This site poses a problem of mixed chemistry: a binder must cover aromatic and aliphatic patches while also satisfying the charged groups and exposed loop backbone around them. The target is an HD/PDEase domain-containing protein from Eubacteriales, and the binder is a nanobody. Every structure and binding verdict here comes from computation, not experiment.

Target sequence: MEMEQIMKQHRKMFQYVEEMLYSYDRRKGDKSKNKIEYDRYAHTLRVYQWMLRITRELKDDSLDVESLKIATIFHDVGYAVQGDEGHAKESAAICRDYLERRPYTPEQIDFICYLILEHPNKRLLHEKTTPLELVVLMEADMLDDTGAMGIVLDSWITSKEENPSFNEVCRHFEKYTYRHMKQMDFVTAPGKRFWHEKRTLVYEFLRQYRRDLGLMD

Starting nanobody: EVQLVESGGGLVQAGGSLRLSCAASGFSIKFRNMTWYRQAPGKEREWVAAIKNNGKISYADSVKGRFTISRDNSKNTVYLQMNSLKPEDTAVYYCNVRFTAGSRGPEYYWGQGTQVTVSS

Predicted structure:
């Protein structure tokens, strides 16, 4: 299903979040942070797709998919107000203000804001009492910057260091990326499967890359 | 540990009322799907009413307009107000909560049940 069809149900919400995030970037004038492809809106769109993929495979009739969709759209919008620290709190506040002007019940708004507020607290992923909607949002968020996207992102970051080289990219992969991926753990069956696929790609990439560099046969 | 304790059952005349309570411990009922089921002798356990994590409420057709589910988050308790009781409402009533667990899917926790008997 194409991204435009996926976004149709909540087009106004996507537009609002897009405008908030891009307007903040323009007003601040921070050229070092103005990378739309890695910007929070682009990230939001990718996480939304991962959320849908996980939800579709879970096939759990008790899952509040509508609240989950809205929480995902707004989950990082707070970066428009507050940088890394406090973004979840600001995102929940922005979302609450948006929804309170529309015919959503207070209980649904409270639940959506809870999902947004707690999404950075990845320790909750392994608590059996954590709502499934929060688990799905956290897993979708964790999947985004991994696998192929992770390879590209980490290579790009490494290329900006003082003395970049193909060997330094490989060393970064072995020391940080590979270890980070071994430490990630997923709870849902679809989350685990998608994670396995991403890990498999990175392992094969690293094996071939080491060969190309003459670091193995 | 997760526990659910039902209370408030008993013997009542047809047309009467009872209020069941489900006291939860080991987790917060806020933002949880909490569900009432019942099981009459020799029958399958049947769904009765639910209050969802977003506050949405639903009822089985056989109890609509007569039963009311509610919760009090400060007491960590779910209620089932049963009015206009009929003999066919006679059953053991169970409270249930569902959690996501591991790679094998959801885990269900049940209380011990409370007997409701409606005499004609």
């Amino acid at each position: 299903m194409e991204m435009e069809q996926i976004m149709k149900q909540h087009r106004k919400m996507f537009q609002y979040v897009e405008e908030m995030l891009y307007s903040y970037d323009r007003r601040k004038g921070d050229k070092s942070k103005n990378k739309i492809e890695y910007d929070r809106y682009a990230h939001t769109l990718r996480v939304y797709q991962w959320m849908l993929r996980i939800t579709r495979e879970l096939k759990d009739d008790s899952l509040d998919v509508e609240s989950l969709k809205i929480a995902t759209i707004f989950h990082d919008v707070g970066y428009a107000v507050q940088g890394d620290e406090g973004h979840a709190k600001e995102s929940a506040a922005i979302c609450r203000d948006y929804l309170e002007r529309r015919p959503y019940t207070p209980e649904q708004i409270d639940f959506i804001c809870y999902l947004i507020l707690e999404h950075p607290n990845k320790r909750l992923l392994h608590e059996k009492t954590t709502p499934l909607e929060l688990v799905v949002l956290m897993e979708a968020d964790m999947l985004d910057d991994t696998g192929a996207m992770g390879i590209v992102l980490d290579s790009w970051i490494t290329s900006k260091e003082e003395n970049p080289s193909f060997n330094e990219v490989c060393r970064h992969f072995e020391k940080y990326t590979y270890r980070h991926m071994k430490q990630m753990d997923f709870v849902t069956a679809p989350g685990k499967r998608f994670w396995h696929e991403k890990r498999t790609l990175v392992y094969e990439f690293l094996r071939q890359y080491r060969r190309d560099l003459g670091l193995m046969d | 540990e997760v526990q659910l304790v039902e209370s408030g059952g008993g013997l009542v005349q047809a047309g009467g009322s009872l209020r069941l309570s489900c006291a939860a411990s080991g987790f917060s009922i806020k933002f949880r799907n909490m569900t009432w089921y019942r099981q009459a002798p020799g029958k399958e356990r049947e769904w009765v009413a639910a209050i969802k994590n977003n506050g949405k409420i639903s009822y089985a057709d056989s109890v609509k307009g007569r039963f009311t589910i509610s919760r009090d988050n400060s007491k960590n308790t779910v209620y089932l107000q049963m009015n206009s009781l009929k003999p066919e409402d006679t059953a053991v009533y169970y409270c249930n909560v569902r959690f996501t667990a591991g790679s094998r899917g959801p885990e269900y926790y049940w209380g011990q049940g409370t007997q409701v008997t409606v005499s004609s």

Numbering is sequential along each chain, and all swaps are in the binder.

## Step 1

Does the F31Y, N54P variant gain or lose predicted affinity?

Result: It loses affinity. Originally, binder Phe31 rests against target Asp110, Phe111 and Tyr114, while binder Asn54 hydrogen-bonds to target Asp64 and touches Gln108. The variant cannot be placed reliably, so contacts don't explain the loss. The starting design remains the running best.

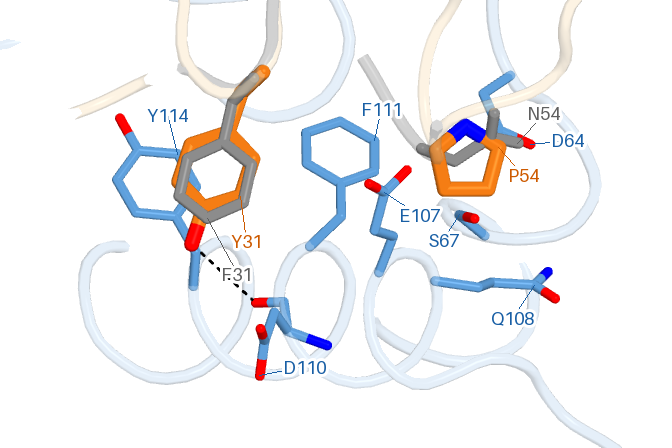
N54P and F31Y near target Asp64, Gln108, Phe111 and Tyr114, with old side chains gray, new ones orange and target residues blue. The close-ups each come from a single predicted structure, whose polar contacts are dashed; only those that persist from model to model count as bonds in the text.

## Step 2

R32M with S103Q: keep or toss, on predicted binding?

Result: Either; binding is about the same. Binder Met32 still touches target Thr129 but lacks arginine's hydrogen bond to its backbone and contact with Pro131. Binder Gln103 gives up serine's contact with target Lys192. These contacts seem dispensable, but neither swap is retained.

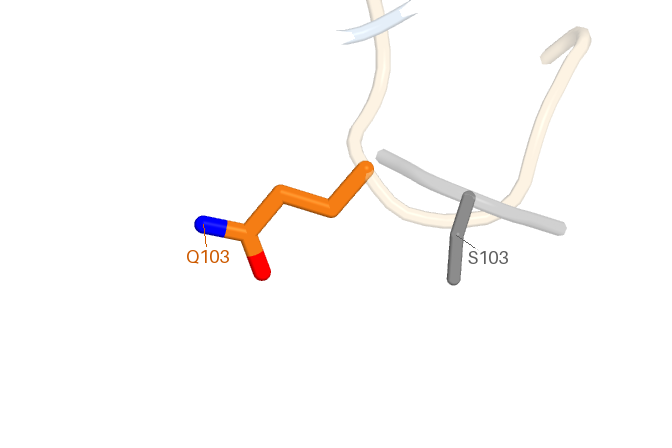
S103Q, with the old binder laid onto the new pose and no target residue close enough to draw.

## Step 3

How would R32G and F99L change the modelled interaction?

Result: They would weaken it greatly, leaving no dependable pose. Glycine removes the binder side chain that reaches target Thr129 and Pro131. Leucine replaces the CDR3 ring lying against target Lys128 and Thr129, and may cover that loop less well.

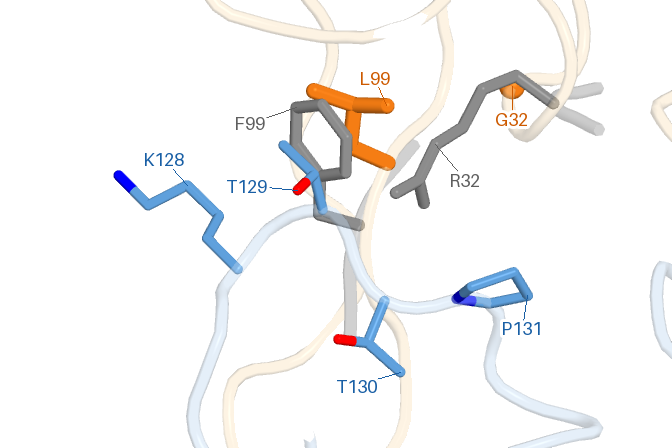
F99L and R32G beside target Lys128, Thr129 and Pro131.

## Step 4

Do N33L and F99L leave predicted affinity intact?

Result: No, it drops sharply, and the docking is uncertain. Binder Asn33 only grazes target Ser62, so suspicion falls on losing the Phe99 ring again, though neither swap is tested alone.

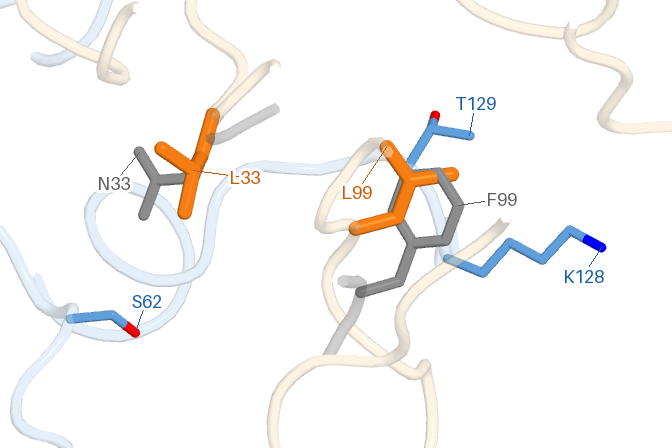
F99L and N33L near target Ser62, Lys128 and Thr129.

## Step 5

Is the N53V, R98Q, Y109E variant expected to gain or lose affinity?

Result: It loses heavily, with no reliable placement. Binder Asn53 had touched target Phe111 and hydrogen-bonded to Glu133, which valine's side chain cannot do. Glutamine lacks the charge behind binder Arg98's salt bridge to target Asp60. Binder Tyr109, hydrogen-bonded to target Lys128, also goes, so blame cannot be divided.

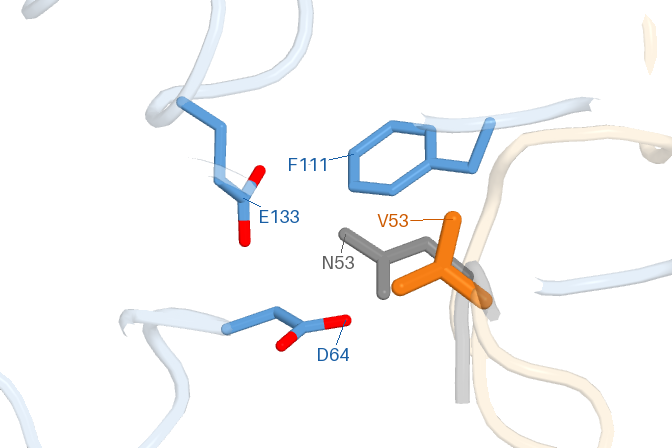
N53V near target Asp64, Phe111 and Glu133.

## Step 6

R98N with F99S: keep or toss, judging by predicted binding?

Result: Toss; binding worsens greatly and the pose is unresolved. Two small polar residues replace binder Arg98, which engages target Asp60 and Ser62, and its aromatic neighbour. They probably lack the reach, charge and surface to hold both target loops.

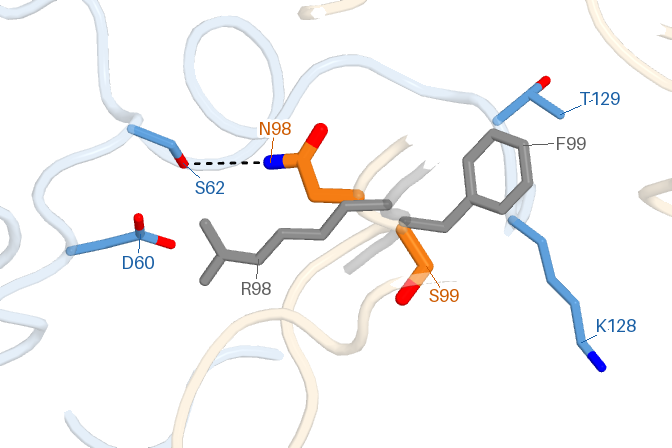
F99S and R98N near target Asp60, Ser62, Lys128 and Thr129.

## Step 7

How would F31I and F99M alter predicted binding?

Result: They would weaken it severely, and no trustworthy pose emerges. Both swaps stay hydrophobic but remove binder rings, one facing target Phe111 and Tyr114, the other Lys128 and Thr129. Flat shape may matter more here than greasiness.

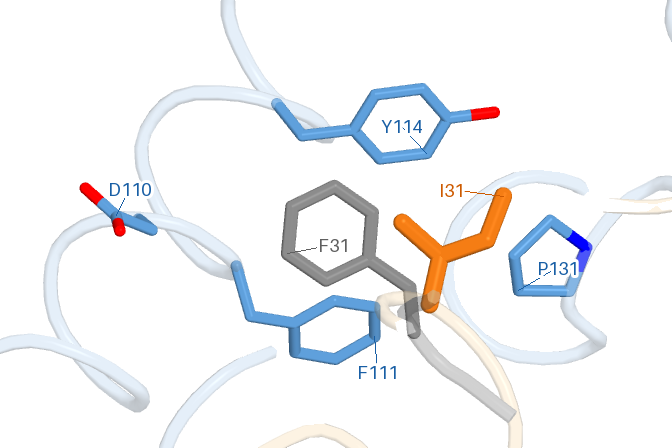
F31I beside target Asp110, Phe111, Tyr114 and Pro131.

## Step 8

Does computed affinity survive R32N, N54D and Y108Q?

Result: No, it falls steeply, with no convincing docking. Binder Asp54 brings negative charge toward target Asp64, a plausible repulsion. Binder Asn32 may be too short to reach target Thr129, while binder Tyr108 had no lasting contact to lose.

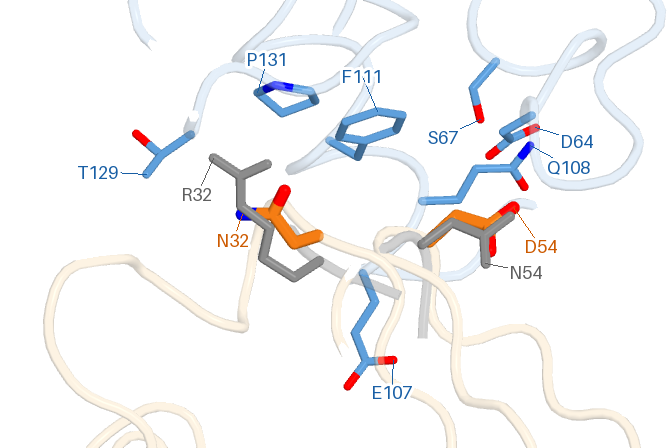
N54D and R32N near target Asp64, Glu107, Thr129 and Pro131.

## Step 9

Does the F31Y, R32Q variant gain or lose modelled affinity?

Result: It gains, becoming the running best. Binder Tyr31 keeps a ring against target Asp110, Phe111 and Tyr114. Binder Gln32 preserves the hydrogen bond to target Thr129's backbone without arginine's charge, but sheds its packing. No new contact explains the gain.

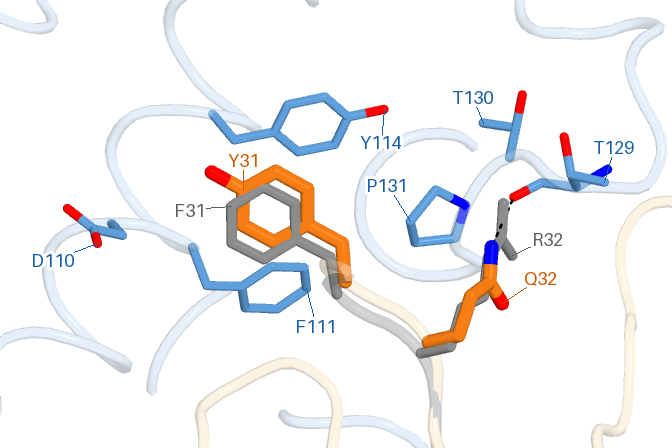
F31Y and R32Q beside target Asp110, Phe111, Tyr114 and Thr129.

## Step 10

N54P with A101P: keep or toss, on expected binding?

Result: Keep; binding improves, and both join the running best. Binder Pro54 forfeits hydrogen bonds to target Asp64 and Gln108 but touches both, plus Phe111. Binder Pro101 settles against target Lys128, which alanine only brushed, and binder Tyr31 gains a hydrogen bond to target Asp110's backbone. The prolines may stiffen their loops, but context matters: F31Y and N54P together lost in step 1.

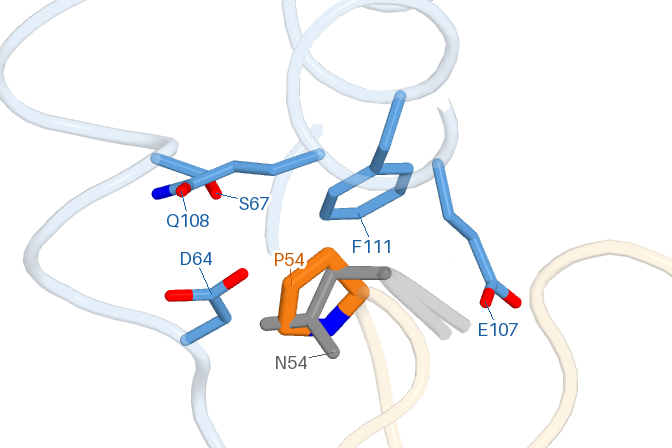
N54P near target Asp64, Gln108 and Phe111.

## Step 11

How would S28T, K52R and T100S affect the predicted interaction?

Result: They would weaken it. Binder position 28 stays clear of the target, and Arg52, much like lysine, only skims the loop around target Ser62. Binder Ser100 still touches target Leu132 and adds a hydrogen bond to Thr130's backbone. These contacts don't account for the decline.

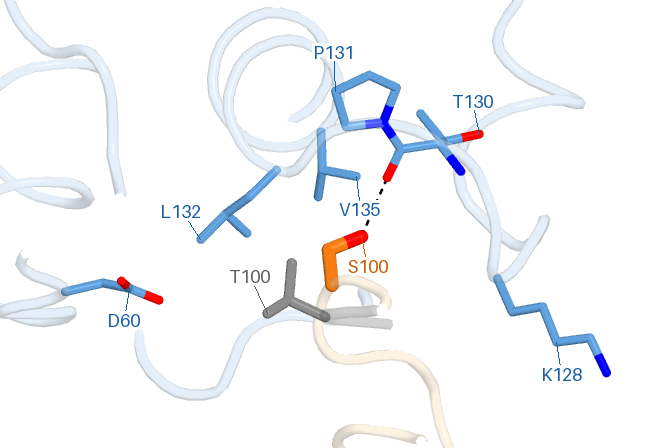
T100S near target Lys128, Thr130 and Leu132.

## Step 12

Do P101V, G102T and Y109Q leave modelled affinity intact?

Result: Yes, roughly, and the running best stands. Binder Val101 trades target Lys128 for hydrophobic Val135 and Val187, while binder Thr102 merely grazes Val187. Binder Gln109 loses tyrosine's hydrogen bond to target Lys128, so gains and losses may cancel.

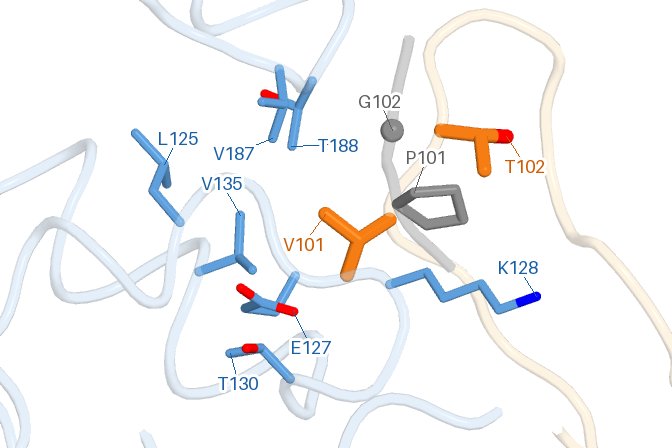
P101V and G102T near target Lys128, Val135 and Val187.

## Step 13

Is the K52R, T100S variant predicted to gain or lose affinity?

Result: It loses a great deal. Binder Arg52 now forms a salt bridge with target Glu133 and presses against Ser62, and binder Ser100 still meets target Leu132. However, binder Tyr31 loses its hydrogen bond to target Asp110, and binder Pro54 leaves target Phe111. The new bridge may come at the expense of fit along that helix.

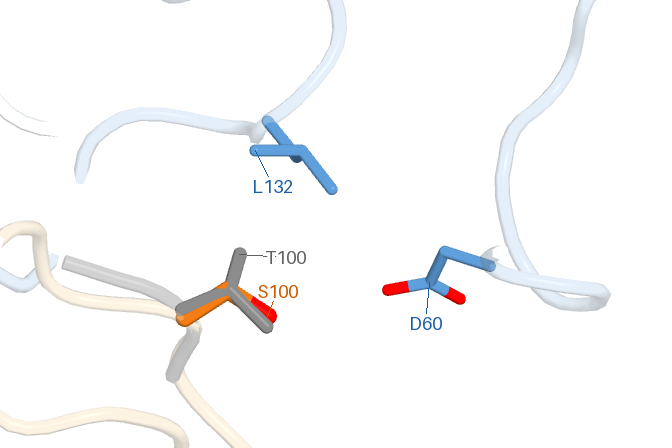
T100S near target Asp60 and Leu132.

## Step 14

G55R, T100S and R104S: keep or toss, on computed binding?

Result: Keep; binding improves, giving a new running best. Where glycine had no steady contact, binder Arg55 forms salt bridges with target Asp64 and Glu107, hydrogen-bonds to Ser67 and touches Gln108. Binder Ser100 loosens against target Leu132, and position 104 remains unengaged.

The pose shifts: binder Lys52 pairs with target Glu133 and binder Tyr31 reaches target Pro131, while some contacts with target Asp110, Phe111 and Asp64 lapse. Arginine's match to the acidic patch is the likeliest benefit, though it is not isolated.

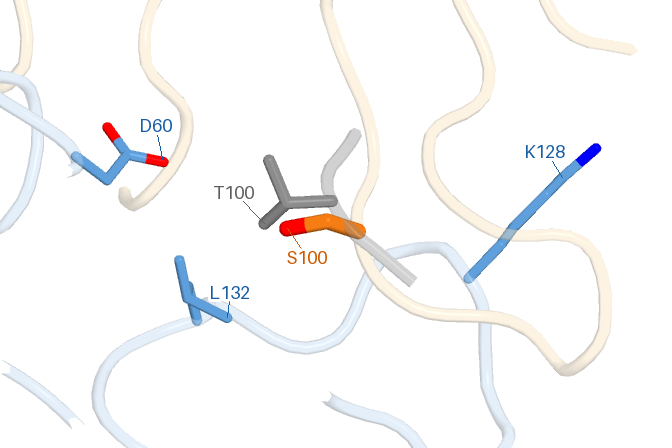
T100S near target Asp60, Lys128 and Leu132.

## Step 15

How would N33S, P54N and P101A change predicted binding?

Result: They would weaken it greatly, leaving the placement uncertain. In the running best, binder Asn33, Pro54 and Pro101 sit against target Ser62, Glu107 and Val187, respectively. Shortening the first and removing both prolines may cost packing and loop rigidity.

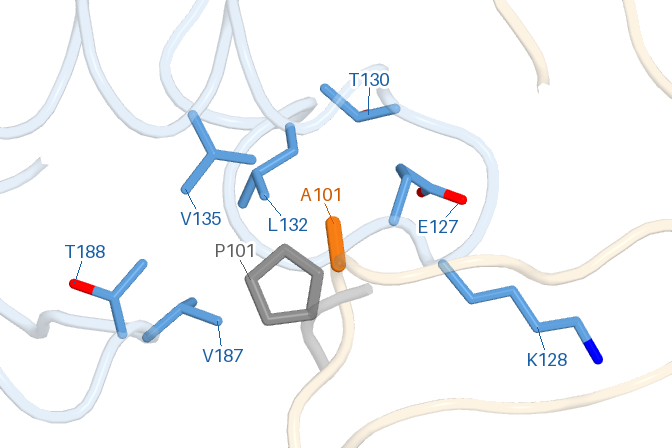
P101A near target Lys128, Val135 and Val187.

## What this target wants

The best design comes from step 14 and carries F31Y, R32Q, N54P, G55R, T100S, A101P and R104S. It is predicted to bind far better than the start, with moderate confidence in the interface.

Final nanobody: EVQLVESGGGLVQAGGSLRLSCAASGFSIKYQNMTWYRQAPGKEREWVAAIKNPRKISYADSVKGRFTISRDNSKNTVYLQMNSLKPEDTAVYYCNVRFSPGSSGPEYYWGQGTQVTVSS

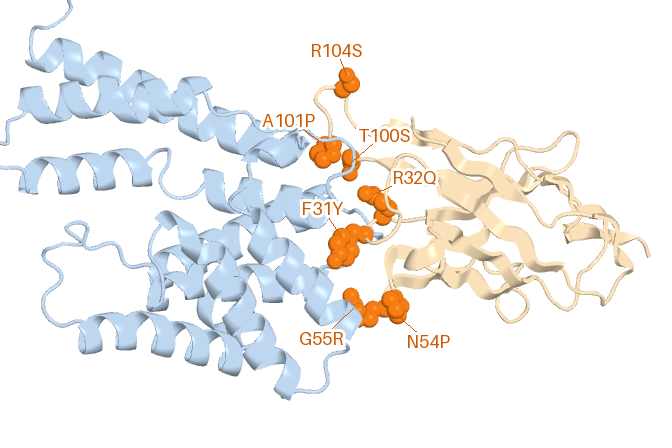
The final complex, with the target pale blue, the binder pale orange and changed side chains as orange spheres.

The predictions favor aromatic rings at binder position 31, against target Phe111 and Tyr114, and at 99, against target Lys128 and Thr129. They favor positive charge facing the target's acids: binder Arg98 toward Asp60, Arg55 toward Asp64 and Glu107, and Lys52 toward Glu133. Glutamine suits binder position 32, bonding to target Thr129's backbone, although methionine is tolerated. Proline suits binder positions 54 and 101 in this background, with valine also accommodated at 101.

The predictions disfavor variants that replace binder Phe99 or Arg98, remove the ring at 31, put an acid at 54 or change Lys52 to arginine. Because these swaps always came with others, each warning remains an inference.